Interviewer: The target is the bacterial antibiotic synthesis protein MbtH: MHQEEDNFIVVVNHEDQYSIWPASRELPLGWRDEGTKGSKADCLAHIEQVWTDMRPLSLRKQMDAAAAANGS

The starting nanobody is: EVQLVESGGRLVRTGGSLRLSCAASGLTSRIYIMSWFRQAPGKEREVVADINNNGTLSWHADFVKGRFTISRDNAKNTVYLQMNSLKPEDTAVYYCARDDVYRGRESEHWGQGTQVTVSS

In silico complex, binder last:
């Protein structure tokens, strides 16, 4: 399909969720270019390193607030 | 091994609607892109829409924007293409495709296609 070596970027949304995306495609509102570019393999390797808590940010904040209310 | 099976293609009249399905199995990657492509007789294959692995990011080509919608059901591991306001120009074989990486190697996988025919 897309066989070119540097044809993907890493993108991230307001919930700190990550994805790969073809470099030639317009991003929808709410997603930004994270700055990593390369092959699919390079982008996936990067995501594996940086995206360690896969909970959406809003859920993380909710759970952390609930834990603080209960644990102190 | 990733396997993709399209279904739902048939003959419909101009102005009609149709939903295509792409059932995926053998998935090994957490992050990937699924796409619908089409190829009309005598034409180059062209991308119709893309969606990421959990449906949070999608894109539609300008020639289908407002008429076609890509979506997915994560529980069923199935990607859909809802096609409304169909025109004879939409007649093509529609293919489901997936871009991912397995064991550090880039791979692309294609279904066998499903025929959509839009009559005048």
């Amino acid at each position: 399909m897309h066989q070119e070596e540097d044809n993907f970027i890493v993108v991230v949304n307001h919930e700190d969720q990550y994805s790969i995306w073809p470099a030639s495609r317009e991003l929808p509102l709410g997603w930004r270019d994270e700055g990593t570019k390369g092959s699919k393999a390079d982008c996936l390797a990067h995501i594996e390193q940086v995206w360690t808590d896969m909970r959406p940010l809003s859920l993380r904040k909710q759970m952390d607030a609930a834990a603080a209310a209960n644990g102190s | 091994e990733v396997q993709l099976v399209e279904s739902g293609g048939r003959l419909v009249r101009t102005g009609g609607s149709l939903r295509l399905s792409c059932a995926a199995s053998g998935l090994t990657s957490r992050i990937y892109i699924m796409s619908w492509f089409r190829q009309a007789p005598g034409k180059e294959r062209e991308v119709v829409a893309d969606i990421n692995n959990n449906g949070t990011l999608s894109w539609h080509a300008d020639f289908v924007k407002g008429r076609f919608t890509i979506s997915r059901d994560n529980a069923k591991n199935t990607v859909y293409l809802q096609m409304n306001s169909l025109k004879p120009e939409d007649t093509a074989v529609y293919y489901c495709a997936r871009d991912d990486v397995y064991r550090g190697r880039e791979s692309e996988h294609w279904g066998q296609g499903t025929q959509v025919t839009v009559s005048s």

Designer: Every structure and binding outcome here is a computational prediction, not a measurement.

Interviewer: Numbering each chain sequentially, the first mutant is T56D/S58T. In the binder's CDR2, Thr56 rests against target Trp31 and Ser58 grazes target Trp21. What happens?

Designer: The modelled interface improves, and this becomes the current lead. Asp56 keeps the Trp31 contact and adds a hydrogen bond to it through its own backbone, while Thr58 stays peripheral. Binder Trp59 also gains a hydrogen bond to target Glu26. These bonds may explain the gain, but neither swap can be credited alone.

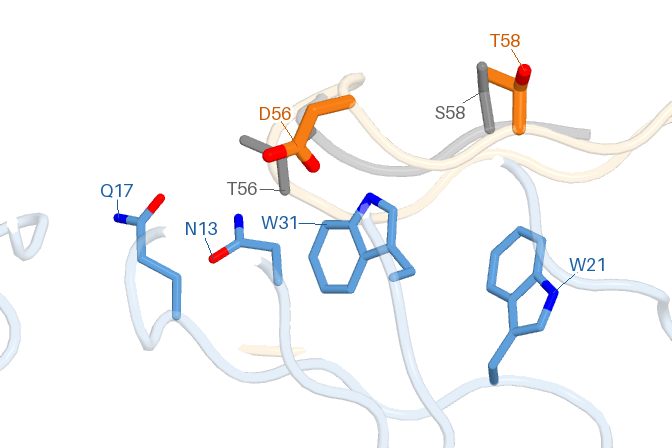
T56D/S58T near target Trp21 and Trp31, with old side chains gray, new ones orange and target residues blue. Each close-up shows one of several predicted models, with close polar atoms joined by dashes; the description keeps to bonds found in a majority of the models.

Interviewer: Binder Asn53 only brushes target Ser19. What does N53T do?

Designer: It ranks worse. Thr53 finds no steady partner, the pose shifts, and binder Ile31 and Ile33 lose contact with target Ile20 and Trp21, respectively. Asparagine may support a loop shape that branched threonine disturbs.

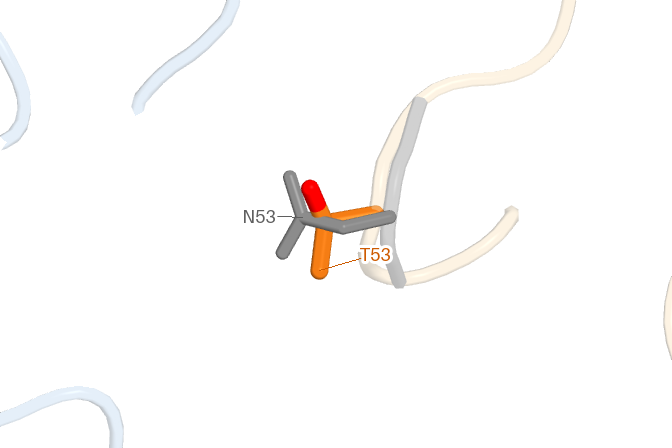
N53T, with the old binder laid onto the new pose and no target residue close enough to draw.

Interviewer: In CDR3, the backbone of Ser107 hydrogen-bonds to target Lys40. How does S107G fare?

Designer: Its rank is essentially unchanged, so the current lead stays. Gly107 makes no lasting contact, which suggests that this bond is dispensable.

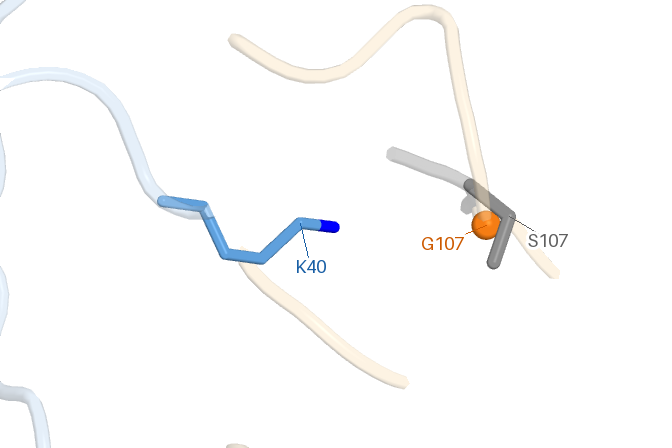
S107G beside target Lys40.

Interviewer: And D56M/S107M, at the binder residues bonded to target Trp31 and Lys40?

Designer: That is a predicted loss. Met56 still lies against Trp31 and Met107 skims Lys40, but both backbone hydrogen bonds disappear. Since losing the bond at 107 is tolerated with glycine, position 56 is the likelier cause, though the pair doesn't isolate it.

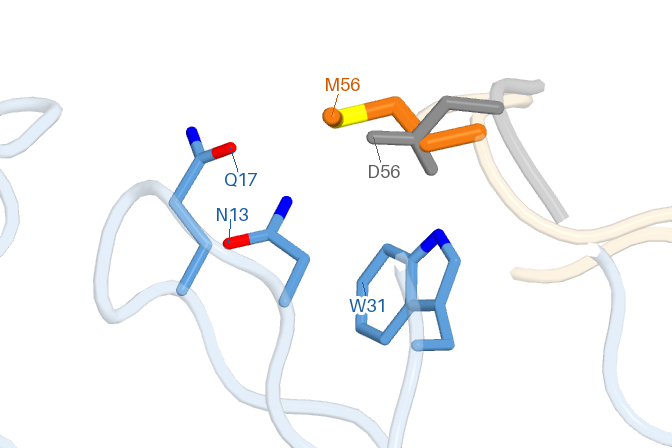
D56M near target Asn13, Gln17 and Trp31.

Interviewer: Ile31 in CDR1 sits against target Ile20, Leu44 and Ile47. What about I31M?

Designer: It ranks about level and isn't kept. Met31 holds on to Ile20 and Leu44 and trades Ile47 for target Trp51. This hydrophobic patch seems to accept either of these similarly sized nonpolar side chains.

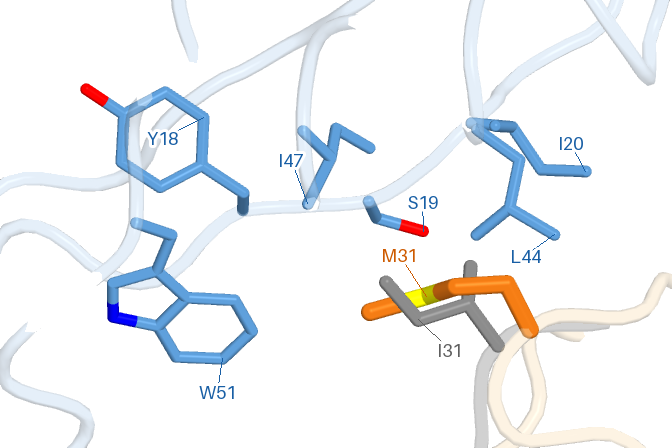
I31M among target Ile20, Leu44, Ile47 and Trp51.

Interviewer: Back at binder Asp56, which touches and hydrogen-bonds to target Trp31, what does D56G do?

Designer: It is predicted to weaken binding. Gly56 only grazes target Pro28 and Trp31, and binder Trp59 lets go of target Glu26. Although the Trp31 bond comes from the backbone, aspartate may hold that backbone in place better than glycine or methionine does.

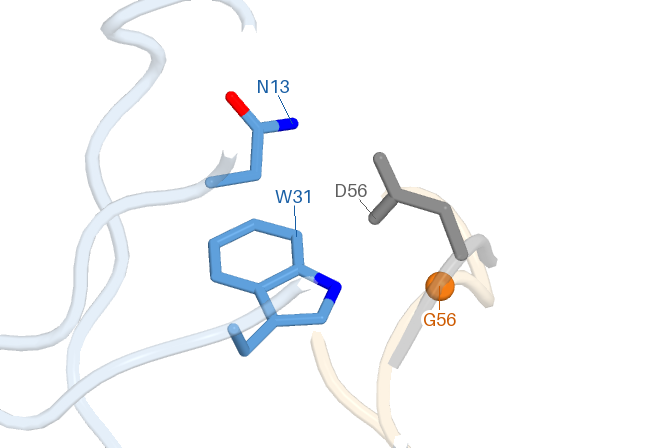
D56G near target Asn13 and Trp31.

Interviewer: Asp99 in CDR3 forms a salt bridge with target Lys40 and contacts target Met1 and His2. How does D99G compare?

Designer: The modelled interface deteriorates. Gly99 hardly reaches Lys40, and other contacts with the target's N-terminus fall away. Glycine offers nothing in place of the salt bridge and probably loosens the loop.

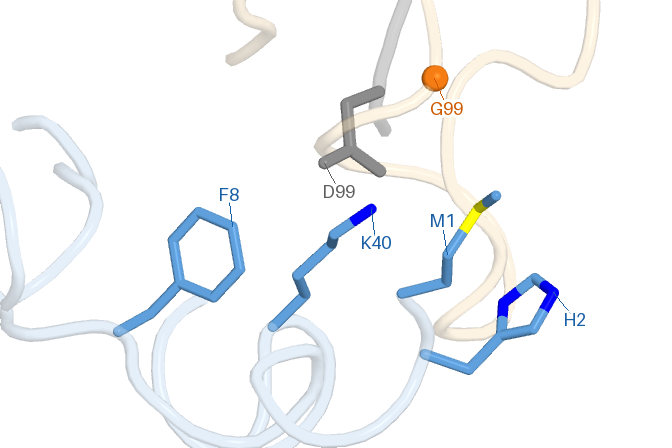
D99G with target Met1, His2, Phe8 and Lys40.

Interviewer: Binder Ser35 makes glancing contact with target His2. What comes of S35T?

Designer: There is no appreciable change in rank, and serine stays. Thr35 has no stable partner, the pose shifts, and the binder loses contacts with target Met1 and His2. Those N-terminal contacts may therefore count for little.

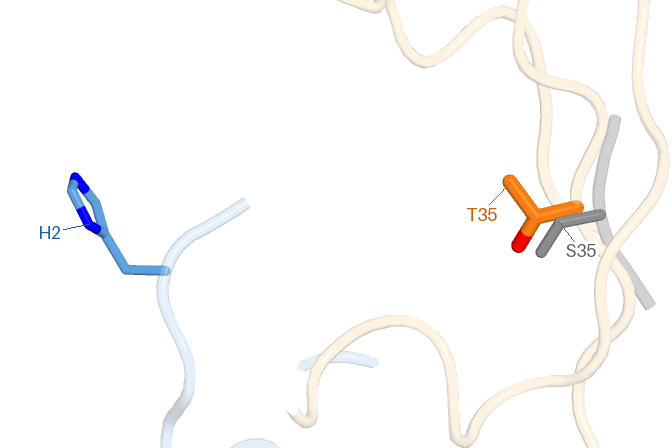
S35T beside target His2.

Interviewer: Glu106 in CDR3 hydrogen-bonds to target Ser39 and the backbone of Lys40 and Ala41, and forms a salt bridge with Lys40. What happens with E106Y?

Designer: It brings a large predicted gain and becomes the current lead. Tyr106 lies against Ala41 and Leu44 on the target's helix. The pose shifts, so that binder Arg30 hydrogen-bonds to the backbone of target Glu48 and Trp51, while binder Ile31 trades target Ile20 for Glu48. The ring probably suits this nonpolar helix face better than a carboxylate, though the new pose may contribute too.

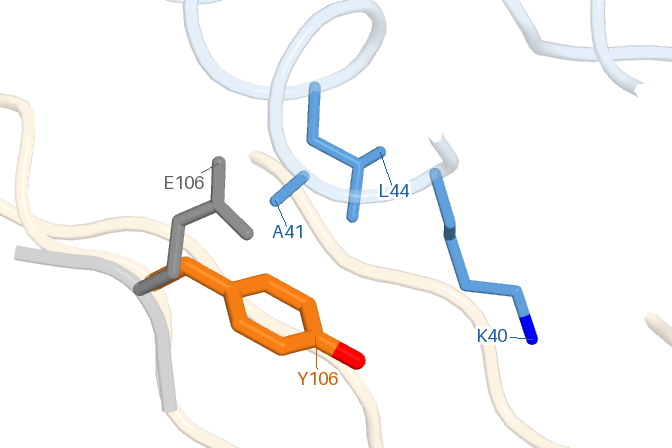
E106Y near target Lys40, Ala41 and Leu44, with the old binder laid onto the new pose.

Interviewer: Binder Ile31 now touches target Leu44, Ile47, Glu48, Trp51 and Met54, and binder Asp99 still pairs with target Lys40. What about I31F/D99L?

Designer: It is predicted to bind far worse. The binder can't be placed reliably, so there are no new contacts to interpret. Phenylalanine might be too bulky, or the salt bridge might be missed, and this mutant can't separate the two.

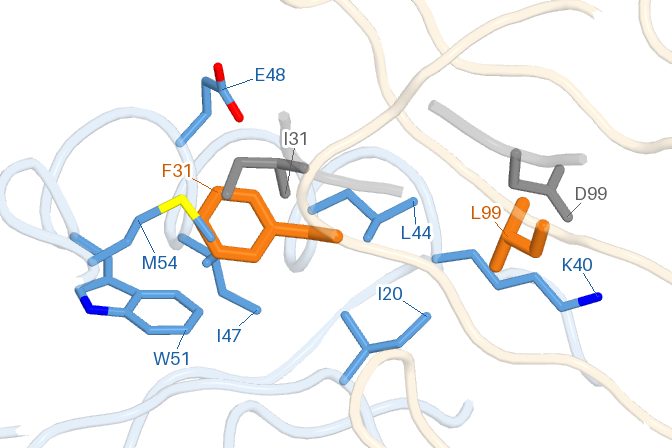
I31F/D99L with target Lys40, Leu44, Ile47 and Trp51.

Interviewer: Arg30 in CDR1 bonds to the backbone of target Glu48 and Trp51 and leans on target Met54. How does reversing its charge with R30D turn out?

Designer: The ranking holds about steady, and the current lead stands. Asp30 keeps only the Met54 contact, while binder Asn53 picks up target Trp51. The lost hydrogen bonds seem either minor or compensated.

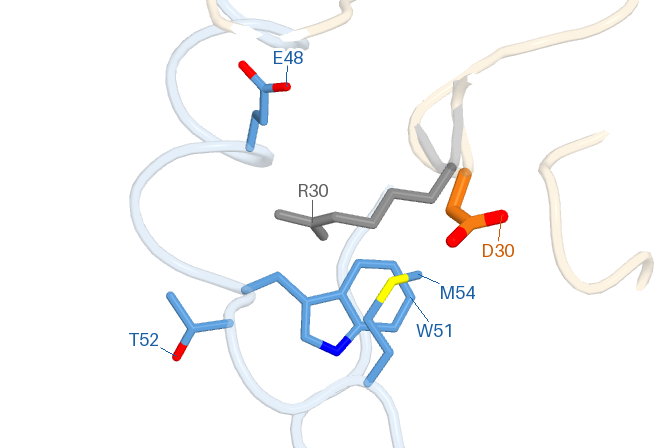
R30D near target Glu48, Trp51, Thr52 and Met54.

Interviewer: Binder Tyr106 covers target Ala41 and Leu44. What does Y106W do?

Designer: This mutant ranks worse. Trp106 retains Ala41 but loses Leu44, so the larger ring system presumably fits the helix less well.

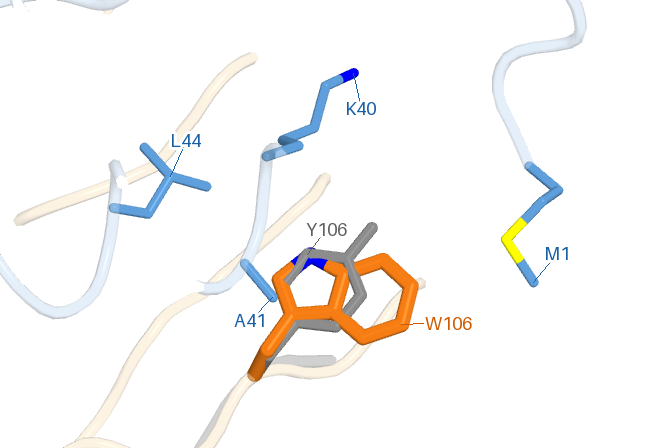
Y106W beside target Lys40, Ala41 and Leu44.

Interviewer: Returning to binder Arg30, with its bonds to the target backbone and its contact with target Met54, what about R30L?

Designer: Predicted binding is much the same, so arginine stays. Leu30 keeps Met54 without the hydrogen bonds. Positive, negative and nonpolar residues all rank alike here, suggesting that charge matters little.

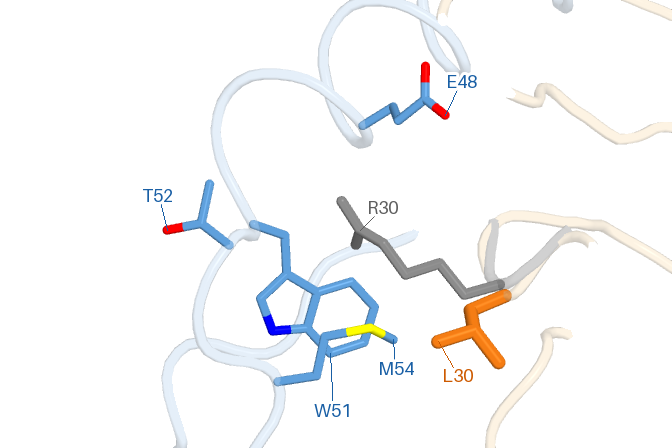
R30L near target Glu48, Trp51, Thr52 and Met54.

Interviewer: What does D99L do alone, replacing the binder aspartate that pairs with target Lys40?

Designer: It is predicted to strengthen binding and becomes the current lead. Leu99 itself only brushes target Lys40 and Leu44. However, Lys40 now forms a salt bridge with binder Asp50 and touches binder Ile33, while binder Trp59 reaches target Phe8. Leucine may free the lysine for a new partner while filling space that glycine, tried in the earlier pose, leaves empty. This also points to Phe31 as the problem in I31F/D99L.

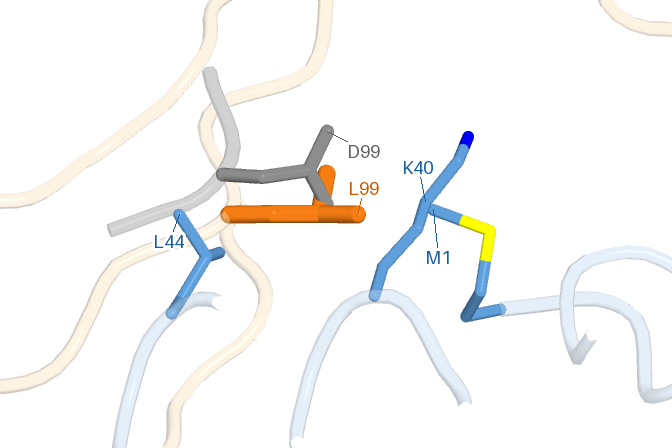
D99L with target Met1, Lys40 and Leu44.

Interviewer: Given that light contact between binder Leu99 and target Lys40 and Leu44, how does L99V fare?

Designer: The result is a predicted loss. Val99 sits against Lys40, but binder Ile33 loses its own contact with that lysine. Being nonpolar is apparently not enough, and the shorter, beta-branched valine may position Lys40 less favorably.

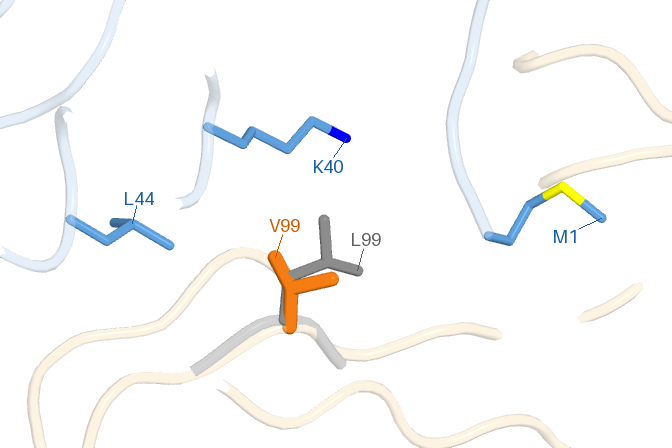
L99V with target Met1, Lys40 and Leu44.

Interviewer: Binder Ile33 touches target Ile20 and Lys40, and binder Tyr106 touches target Ala41. What happens with I33R/Y106F?

Designer: The modelled interface deteriorates sharply, and no trustworthy pose emerges. Arginine would put a long, positive side chain beside Lys40 and nonpolar Ile20, which looks more disruptive than removing tyrosine's hydroxyl. Neither swap is tested alone, so that remains an inference.

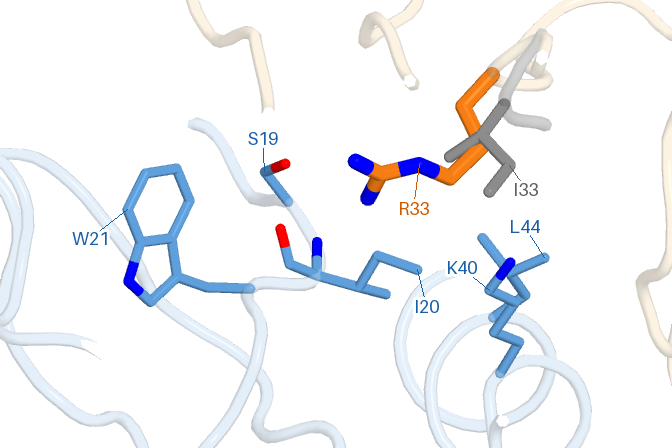
I33R near target Ile20, Trp21 and Lys40, with the mutant laid onto the earlier design's pose.

Interviewer: Binder Ile31 occupies the patch around target Leu44, Ile47 and Trp51, and binder Asn52 hydrogen-bonds to target Ser19. What about I31F/N52P?

Designer: It ranks far worse, with the binder's placement too uncertain to interpret. Proline would remove asparagine's hydrogen-bonding groups and constrain CDR2, while phenylalanine may crowd the patch. Either or both could be responsible.

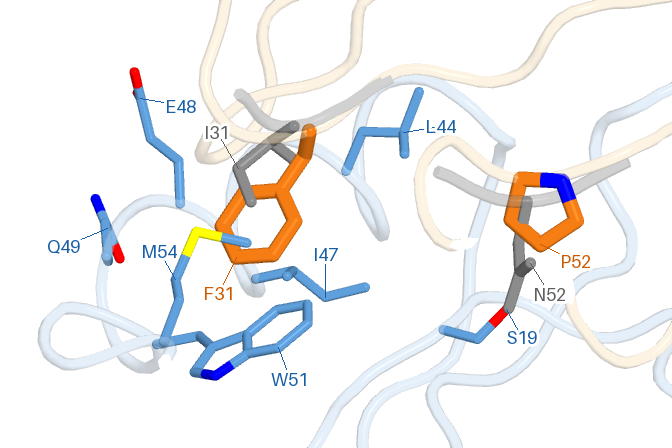
I31F/N52P near target Ser19, Leu44, Ile47 and Trp51, with the mutant laid onto the earlier design's pose.

Interviewer: Which design ranks best overall?

Designer: The one carrying T56D/S58T/D99L/E106Y, which is predicted to bind far better than the start and has a confidently modelled interface. Its sequence is: EVQLVESGGRLVRTGGSLRLSCAASGLTSRIYIMSWFRQAPGKEREVVADINNNGDLTWHADFVKGRFTISRDNAKNTVYLQMNSLKPEDTAVYYCARLDVYRGRYSEHWGQGTQVTVSS

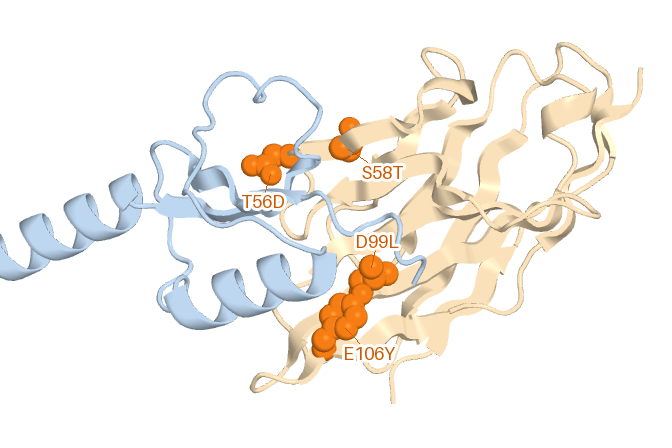
The whole final complex, with the target pale blue, the binder pale orange and side chains that differ from the start as orange spheres.

Interviewer: What does this target want from a binder?

Designer: The predictions favor well-fitted nonpolar contacts along the target's helix from Ala41 to Glu48, extending to Trp51 and Met54. The binder supplies these with isoleucine at 31, where methionine also serves in the earlier pose, valine at 101, and tyrosine at 106 in preference to glutamate or tryptophan. The backbone of binder Arg103 and Gly104 adds hydrogen bonds to target Glu48.

Around target Lys40, they favor a salt bridge from binder Asp50, with Ile33 alongside and leucine at 99. In CDR2, Asn52 bonds to target Ser19, while Leu57 and Trp59 cover the surface around target Trp21, though no single swap tests those three. Binder Asn53 and Asp56 are worth keeping, possibly for loop shape, whereas position 30 is permissive.

The predictions disfavor glycine at binder positions 56 and 99, threonine at 53 and valine at 99. Phenylalanine at 31 is probably best avoided too, as are, less certainly, arginine at 33 and proline at 52, since all three appear only in paired swaps.